Reworking a Minibinder Against an Archaeal Mrr Domain, Step by Step

The target is the restriction endonuclease type IV Mrr domain-containing protein from Heimdallarchaeum.

Target sequence: MRPMEAKQVLRDQFNERKLNISENVRIRMGRKDYRVDFYLKDYKIGIITLDWNRTIPVSKILQLERVKQALKLKKLILVCNSISENAKEFLTYRNQINIQVVHSSEIEKLERKIDDFVS

Starting binder: ESAERRVERIFEKYDDDQFFDVFSEIYDEFFDDDEDEEVPEEFGRIPLEWMRAERRGRLSERERERLKRRMQRRLLRVVRRALAALARRRARQ

The two are predicted to dock like this:
Amino acid sequence: MRPMEAKQVLRDQFNERKLNISENVRIRMGRKDYRVDFYLKDYKIGIITLDWNRTIPVSKILQLERVKQALKLKKLILVCNSISENAKEFLTYRNQINIQVVHSSEIEKLERKIDDFVS
Amino acid sequence: ESAERRVERIFEKYDDDQFFDVFSEIYDEFFDDDEDEEVPEEFGRIPLEWMRAERRGRLSERERERLKRRMQRRLLRVVRRALAALARRRARQ
């Protein structure tokens, strides 16, 4: 399943659960605009889908940390194809930033995790 | 304003334990958020090297300051190379 297809699965789940969500939330930081695909206000959870063919690097993870801070999120979930080995190492040792990677091929795991967060 | 001044200002904005905030702000200041943009590999390695140094043990204040200054010089070199590469591409177009 590609990240864009996983986005539709998530939208359907949020609607079924009648969650208070905002879609395509934009935030400007410096000279750049960023988009958070889903923002679950009641839980301060942001979800970003990146449909990149190449692996997501550490620099992108750090940029997403700034997005998380700017929106005062408790958790940011990145849905993507894959992250680099360096990004995996970075997230392992810096787990306090509360950025979680979910591979789009494993979207069922995210569905279960969202059930846990909202319960 | 020069790249050096912009980098220095970002470093002055944050406390010594906020290196990742410095790195993230430098990335936002000088690099585009685009799948096709080639961010230099050196740039991505710097935050990992900082993290590994911290994990090995508690650094003395002097050791941390030396590491911070070394990383600042490396970041400035990477930024300067990226700006020079951008300028060369624009001159060819």

Everything below, structures and outcomes alike, was computed rather than measured: the verdicts are predictions of binding taken from a model's own scoring of the interface, and nothing here has been tested at the bench.

The first step combined F23L + E25D, both on the binder's second helix. Phe23 had sat against the target's Leu62, while Glu25 only grazed the target's Arg66. The double mutant was annotated as affinity-enhancing, a prediction that made it the incumbent, the design that later steps build on. Leu23 still covered Leu62, and Asp25 now formed a salt bridge with Arg66. That new pairing of opposite charges may account for the gain, though the two mutations were not separated.

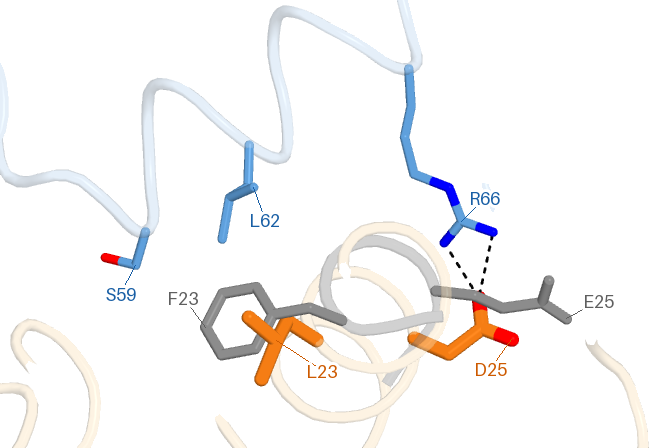
Close-up of F23L + E25D with the target's Ser59, Leu62 and Arg66; the old side chains are gray, the new ones orange and the target's residues blue. These views use one predicted model apiece and draw its polar contacts as dashes; the text follows the consensus of the predictions, so the two can differ.

The next step tried L23F + S24A, again on helix 2. In the incumbent, Leu23 packed against the target's Leu62, while Ser24 lay against Arg66 and hydrogen-bonded Gln63 through its backbone. The annotation for L23F + S24A was a probably worse binder, by prediction, and the incumbent stayed. Phe23 still met Leu62 and Ala24 still met Arg66, but the backbone bond to Gln63 was gone. Its loss may have contributed; the contacts do not show which mutation mattered more.

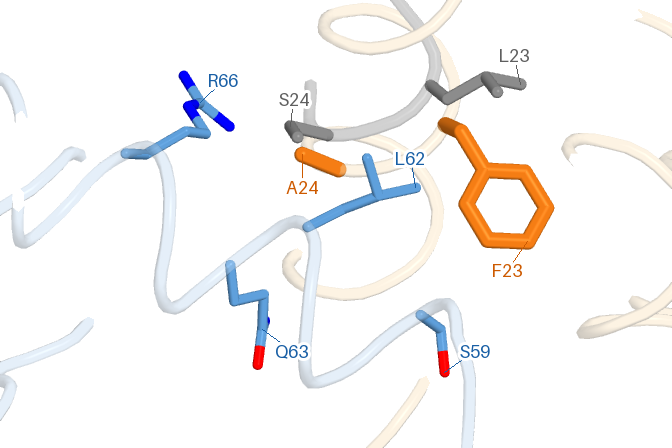
Close-up of L23F + S24A with the target's Ser59, Leu62, Gln63 and Arg66.

P47A + R55H moved to the binder's third helix. Pro47 had packed against the target's Val58 and Phe90, and Arg55 against its Tyr93. Introduced into this binder, the pair was predicted to be an improvement for binding, and it became the new incumbent. Ala47 kept Phe90 but let go of Val58, His55 stayed on Tyr93, and the binder's Pro40 picked up the target's Pro57. Perhaps the smaller side chain at position 47 let the helix settle better, but the listed contacts do not settle the matter.

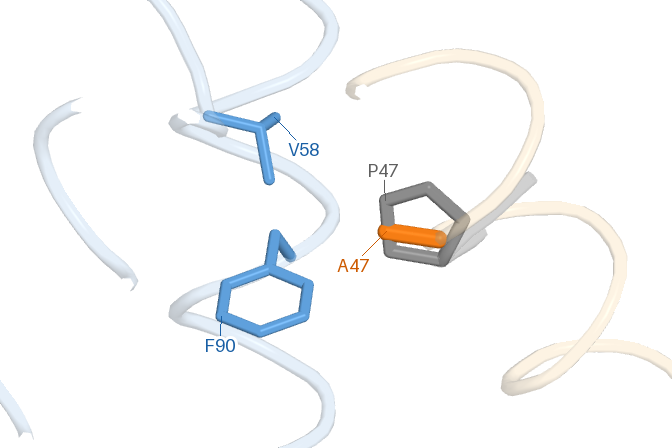
Close-up of P47A with the target's Val58 and Phe90.

P40L + E41I changed two neighbors at the start of helix 3. Pro40 had rested on the target's Pro57, and Glu41 lay at the edge of Ser84 and Asn86. Following these mutations, predicted binding was reduced, so neither was kept. Leu40 gained a backbone hydrogen bond to Ser59 but no longer packed on Pro57, and Ile41 made only slight contact with Ser59. Leu23 and Ala47 also lost their packing on Leu62 and Phe90. One possible reason is that a greasy isoleucine suits the polar surroundings of Ser84 and Asn86 less well than glutamate does.

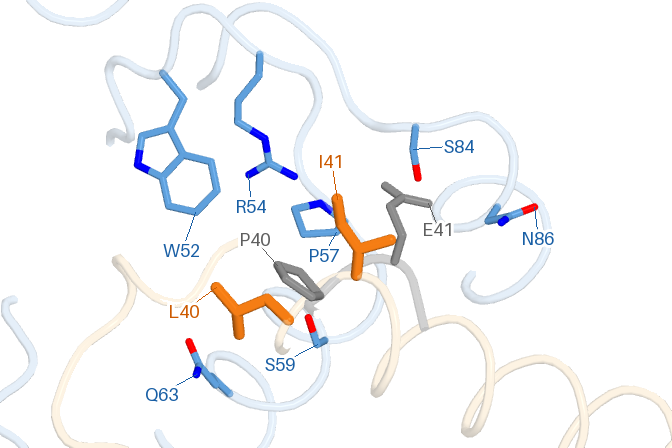
Close-up of P40L + E41I with target residues including Pro57, Ser59, Ser84 and Asn86.

F20S was a single mutation on helix 2. Phe20 had packed against three target residues, Leu62, Phe90 and Arg94. The variant was annotated as affinity-lowering, again a prediction, and the incumbent held. Ser20 hydrogen-bonded Arg94 but no longer packed on Leu62 or Phe90. A small polar side chain probably cannot replace the hydrophobic surface of a phenylalanine here.

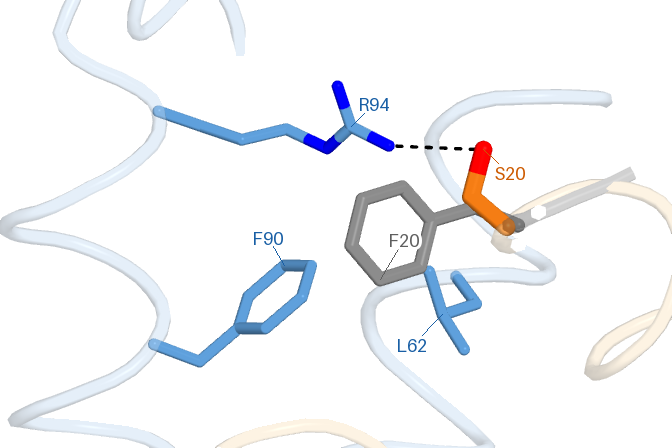
Close-up of F20S with the target's Leu62, Phe90 and Arg94.

G44K placed a long, positively charged side chain on helix 3, where Gly44 had come only lightly up against the target's Val58. The annotation was a probably much worse binder, a large predicted drop, and the mutation was dropped. The model could not place Lys44 with any confidence, so there are no new contacts to interpret. Glycine has no side chain, and the likeliest explanation is that this close spot has no room for lysine.

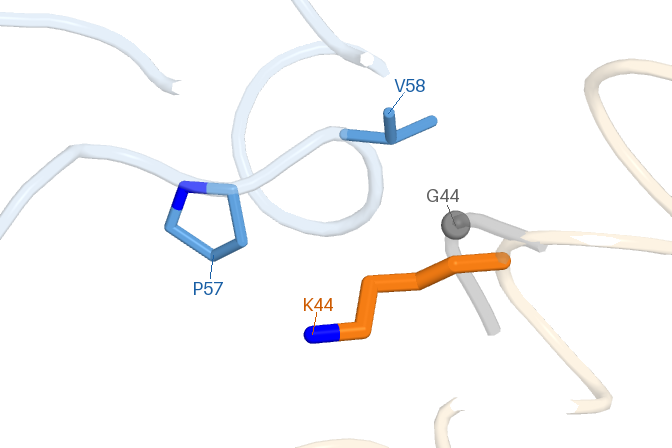
Close-up of G44K with the target's Pro57 and Val58.

R6N + L23W paired a helix 1 mutation with one on helix 2. Arg6 had sat near the target's Arg31, like charge facing like, and Leu23 packed on Leu62. Together they were predicted to be a setback for binding, and the incumbent remained. Asn6 had no lasting contact with the target. Trp23 reached both Ser59 and Leu62, yet Asp21 lost a salt bridge to Arg66 and Ala47 lost its packing on Phe90. The bulk of tryptophan may have disturbed its neighbors, though the two mutations came together.

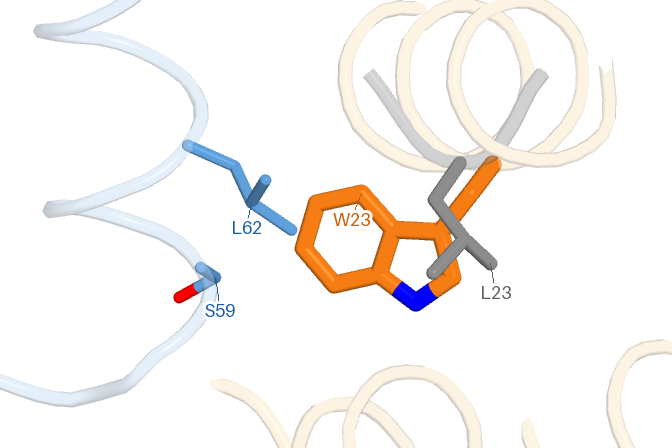
Close-up of L23W with the target's Ser59 and Leu62.

P40L + L48V brought leucine back to position 40, this time with a helix 3 partner. Pro40 had packed on the target's Pro57, and Leu48 on Asn86, Glu89 and Phe90. Following the change, predicted binding was enhanced, and the pair was carried forward. Leu40 now packed on Pro57. Val48 kept Asn86 and Glu89 but gave up Phe90, while Phe43 gained packing on Ser59. The slimmer valine may have allowed a better fit, but the contacts cannot divide the credit.

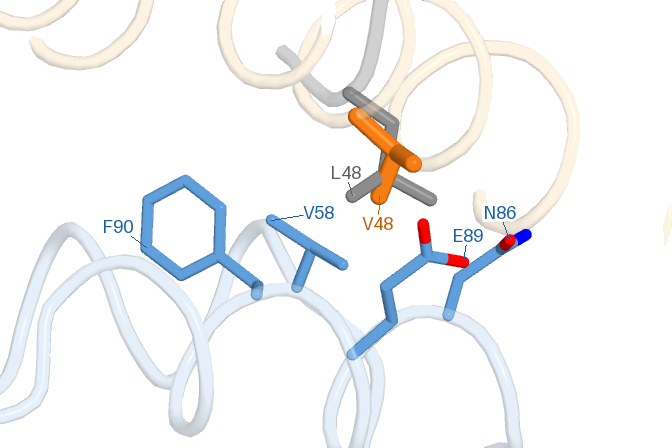
Close-up of L48V with the target's Val58, Asn86, Glu89 and Phe90.

D28R reversed a charge on helix 2. Asp28 had packed against the target's Gly30 and hydrogen-bonded Arg31, through its own backbone and also from its side chain to Arg31's backbone. The variant was annotated as strongly affinity-lowering, a large predicted loss, and it was rejected. Those contacts vanished, and Arg28 ended up close to the target's Arg66. Two positive charges near each other repel, which probably explains at least part of the drop.

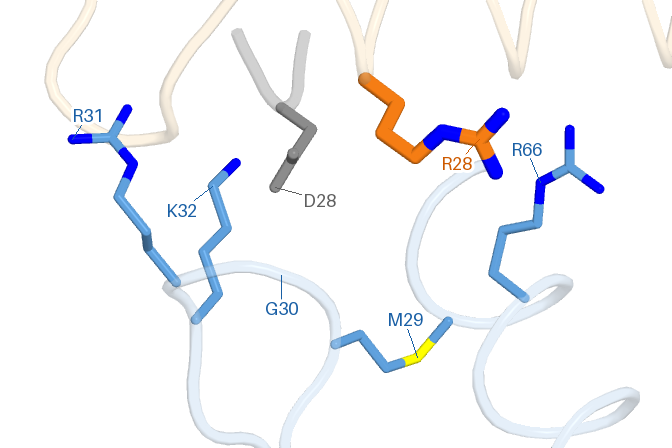
Close-up of D28R with target residues Met29 to Lys32 and Arg66.

M51A trimmed a long side chain on helix 3. Met51 had packed against four target residues: Glu89, Phe90, Tyr93 and Arg94. The annotation was a probably better binder, as predicted, and the mutation joined the incumbent. Ala51 touched only Phe90 and Arg94. Elsewhere, however, Val48 regained Phe90, Glu41 formed a backbone hydrogen bond to Asn86, and Asp28 made a salt bridge with Arg66. The smaller residue may have let its surroundings approach the target more favorably.

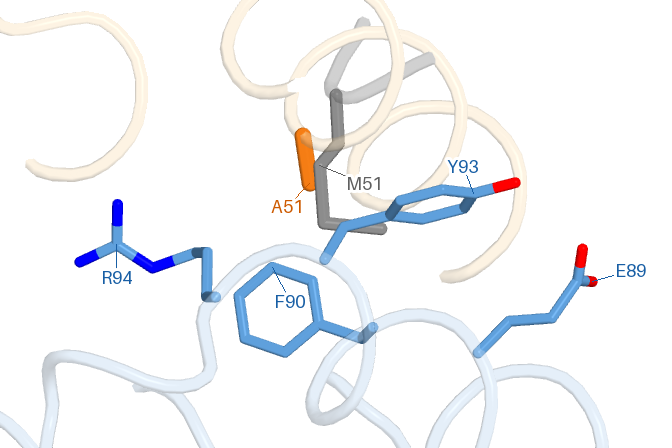
Close-up of M51A with the target's Glu89, Phe90, Tyr93 and Arg94.

Y14H + S24R changed a loop residue and one on helix 2. Tyr14 had only skimmed the target's Arg66, and Ser24 packed against that same arginine. Introduced into this binder, the pair was predicted to be a neutral change for binding, so the incumbent was left as it was. His14 held no steady contact. Arg24 packed on Leu62 and Arg66 and made a salt bridge with the target's Glu65, but it also brought a positive charge near Arg66. Attraction and repulsion may roughly have canceled.

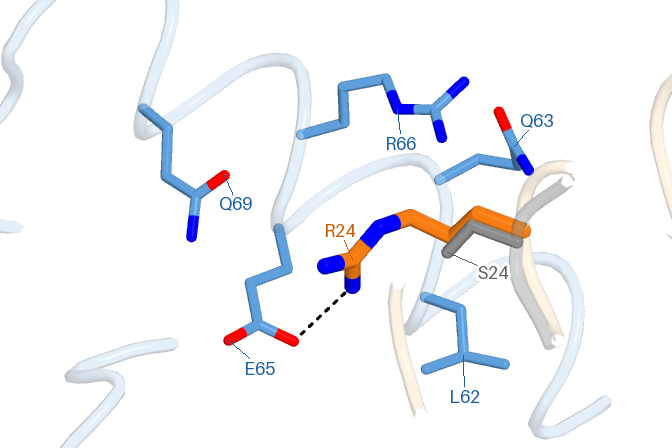
Close-up of S24R with target residues including Leu62, Glu65 and Arg66.

S24V + D25E tested two adjacent helix 2 positions. Ser24 had packed against the target's Arg66, and Asp25 held it in a salt bridge. Following the mutations, binding to the target was predicted to be essentially unaltered, and neither was adopted. Val24 added packing on Leu62, while the longer Glu25 lost its steady hold on Arg66. Glu37 and Glu41 gained hydrogen bonds to Thr55 and Ser84. Such gains may have offset the lost salt bridge.

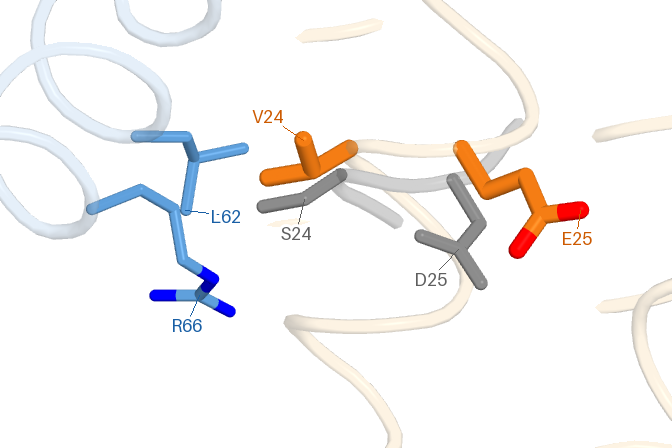
Close-up of S24V + D25E with the target's Leu62 and Arg66.

D21R + S24A also worked around the target's Arg66. Asp21 had bound it twice, by a backbone hydrogen bond and a salt bridge, and Ser24 packed against it. The variant was annotated as affinity-preserving, in prediction, and the incumbent stayed in place. Arg21 made no lasting contact, Ala24 still lay on Arg66, and Asp28 traded its salt bridge for a hydrogen bond to Arg31's backbone. Asp25 remained to pair with Arg66, which may be why the loss was tolerated.

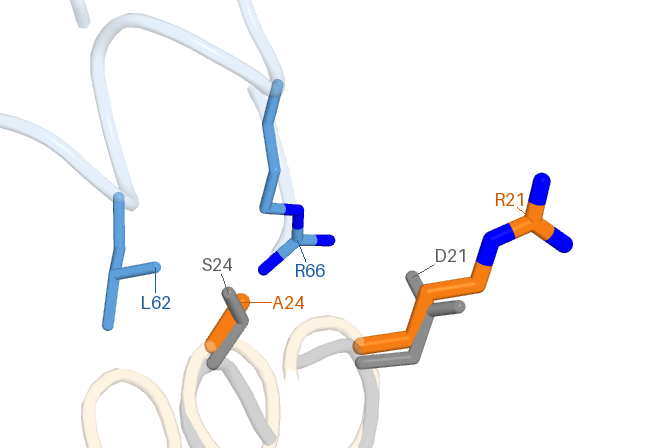
Close-up of D21R + S24A with the target's Leu62 and Arg66.

E41D + F43H altered helix 3. Glu41 had hydrogen-bonded the target's Asn86 through both backbone and side chain, and Phe43 packed on Ser59 and Leu62. The annotation was a probably neutral change, as predicted, and the incumbent carried on. Asp41 made only faint contact with Asn86. His43 lost Leu62 but packed on Ser59 and hydrogen-bonded it. Histidine is both aromatic and polar, so that new bond may have compensated for the lost hydrophobic contact.

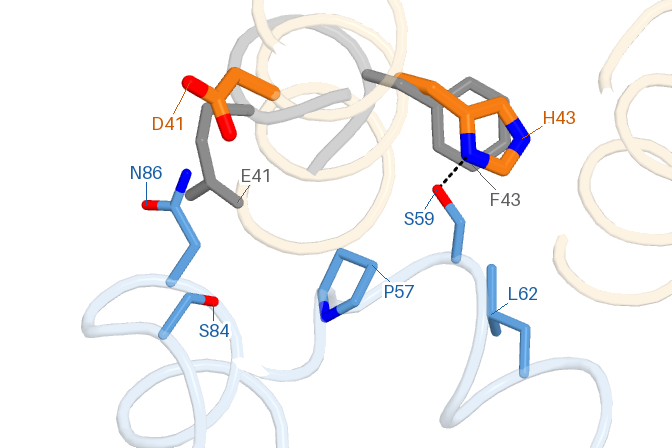
Close-up of E41D + F43H with target residues including Ser59, Leu62 and Asn86.

F31Y + F43I joined a loop mutation to one on helix 3. Phe31 had come just within reach of the target's Lys32, and Phe43 packed on Ser59 and Leu62. Together they were predicted to be a setback for binding, and neither was kept. Tyr31 gained a backbone hydrogen bond to Lys32, but Ile43 retained only marginal contact with Ser59. Losing the broad aromatic surface at position 43 is a plausible cause, although the pair was never split.

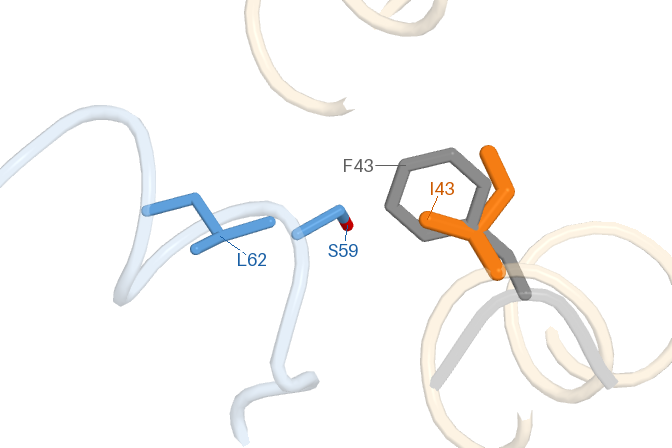
Close-up of F43I with the target's Ser59 and Leu62.

S24A was then tried alone. Ser24 had packed against the target's Arg66. After this mutation, predicted binding was unaltered, and the incumbent was retained. Ala24 still packed on Arg66, though Asp28 lost its salt bridge with that residue. Serine and alanine are close in size, so the similar packing is unsurprising.

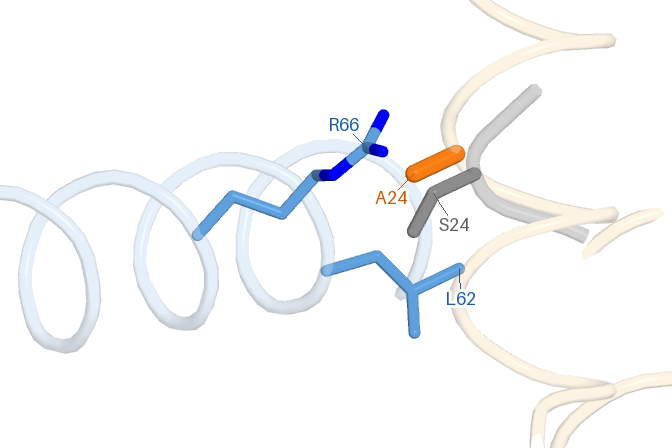
Close-up of S24A with the target's Leu62 and Arg66.

L23Y + G44L put larger side chains on both helices. Leu23 had packed against the target's Leu62, and Gly44 made light contact with Val58 and Asn86. The variant was annotated as strongly affinity-lowering, a large predicted loss, and was discarded. Neither new side chain could be positioned reliably. Crowding is the likely problem, and the earlier result for G44K makes position 44 a suspect, but this pair does not prove it.

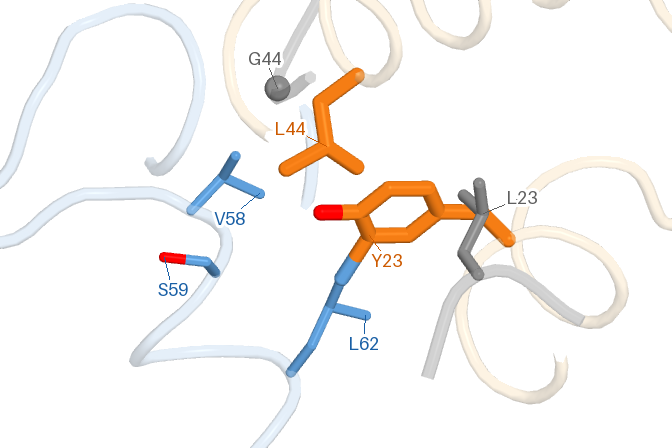
Close-up of L23Y + G44L with the target's Val58, Ser59 and Leu62.

D33W + A47V changed a loop acid and a small helix 3 residue. Asp33 had packed on the target's Trp52, hydrogen-bonded Arg54 through its backbone and made a salt bridge with Lys60. Ala47 packed on Phe90. The annotation was a probably worse binder, by prediction, and the incumbent survived. Trp33 packed on Trp52 and Pro57, and Val47 on Val58 and Phe90, so packing grew at both sites. But tryptophan has no charge to offer Lys60, which may explain some of the loss.

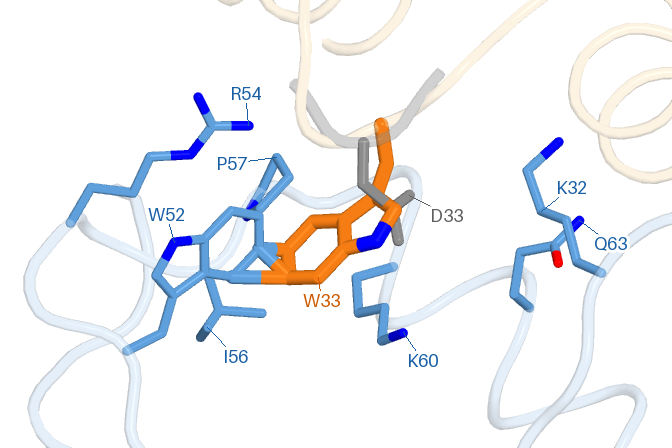
Close-up of D33W with target residues including Trp52, Arg54, Pro57 and Lys60.

D28Q + E29L removed two acids from helix 2. Asp28 had made a salt bridge with the target's Arg66, and Glu29 lay loosely beside Arg31. Introduced together, they were predicted to be a neutral change for binding, so the incumbent was not replaced. Gln28 hydrogen-bonded the backbone of Met29 with its side chain and Arg31 with its own backbone, while Leu29 still made only light contact with Arg31. The new hydrogen bonds may have made up for the lost salt bridge.

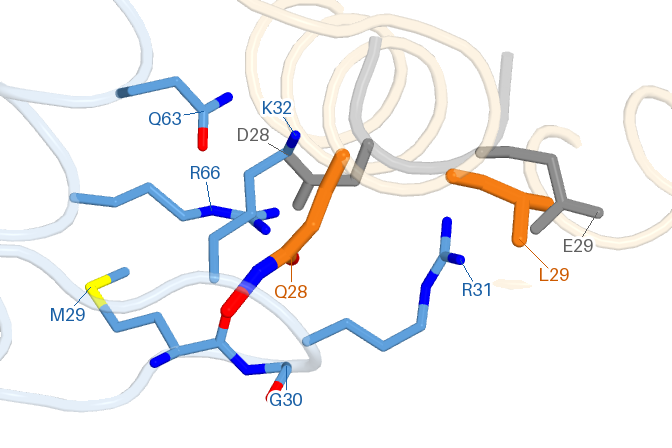
Close-up of D28Q + E29L with target residues Met29 to Lys32, Gln63 and Arg66.

The best design overall is therefore the one that emerged from M51A. It carries F23L, E25D, P40L, P47A, L48V, M51A and R55H, and is predicted to bind far better than the starting binder.

Final binder: ESAERRVERIFEKYDDDQFFDVLSDIYDEFFDDDEDEEVLEEFGRIAVEWARAEHRGRLSERERERLKRRMQRRLLRVVRRALAALARRRARQ

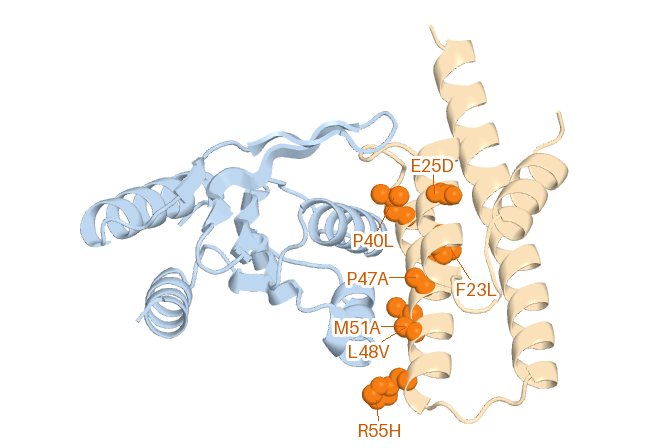
The whole final complex, with the target in pale blue, the binder in pale orange and the side chains that differ from the start as orange spheres.

What does this target want from a binder? The predictions favor a hydrophobic core facing the target's Leu62 and Phe90, ringed by acids that answer its positive charges. Phe20 is the clearest anchor: replacing it with serine alone was costly. At position 23 leucine is favored, since phenylalanine, tryptophan and tyrosine all appeared in weaker variants, though always beside another mutation. Phe43 seems to want an aromatic ring. Histidine was tolerated there and isoleucine was not, again in pairs.

Small residues matter where helix 3 runs close to the target. Gly44 should stay glycine, as lysine alone was severely damaging. Ala51 was favored over methionine in a clean single test, despite making fewer contacts. Ala47 and Val48 also belong to the best design, but each arrived with a partner, so their separate worth is unknown. The same holds for Leu40, which did well beside Val48 and poorly beside Ile41.

For charge, the target's Arg66 favors acids nearby, at positions 21, 25 and 28. No single one of these salt bridges looks essential, but a positive charge at 28 was strongly disfavored. Asp33, which pairs with Lys60, is best left acidic, with the caveat that its replacement was tested alongside A47V. Glu41 suits the polar patch around Asn86; aspartate was tolerated there, while isoleucine came with a loss. Position 24 is permissive: alanine alone changed little, and valine and arginine were neutral in pairs.

In short, the predictions favor keeping the aromatic anchors, matching the target's arginines and lysine with acids, and choosing compact side chains on helix 3. They advise against bulk at position 44 and positive charge at position 28, and they show that more contacts do not always mean a better predicted binder.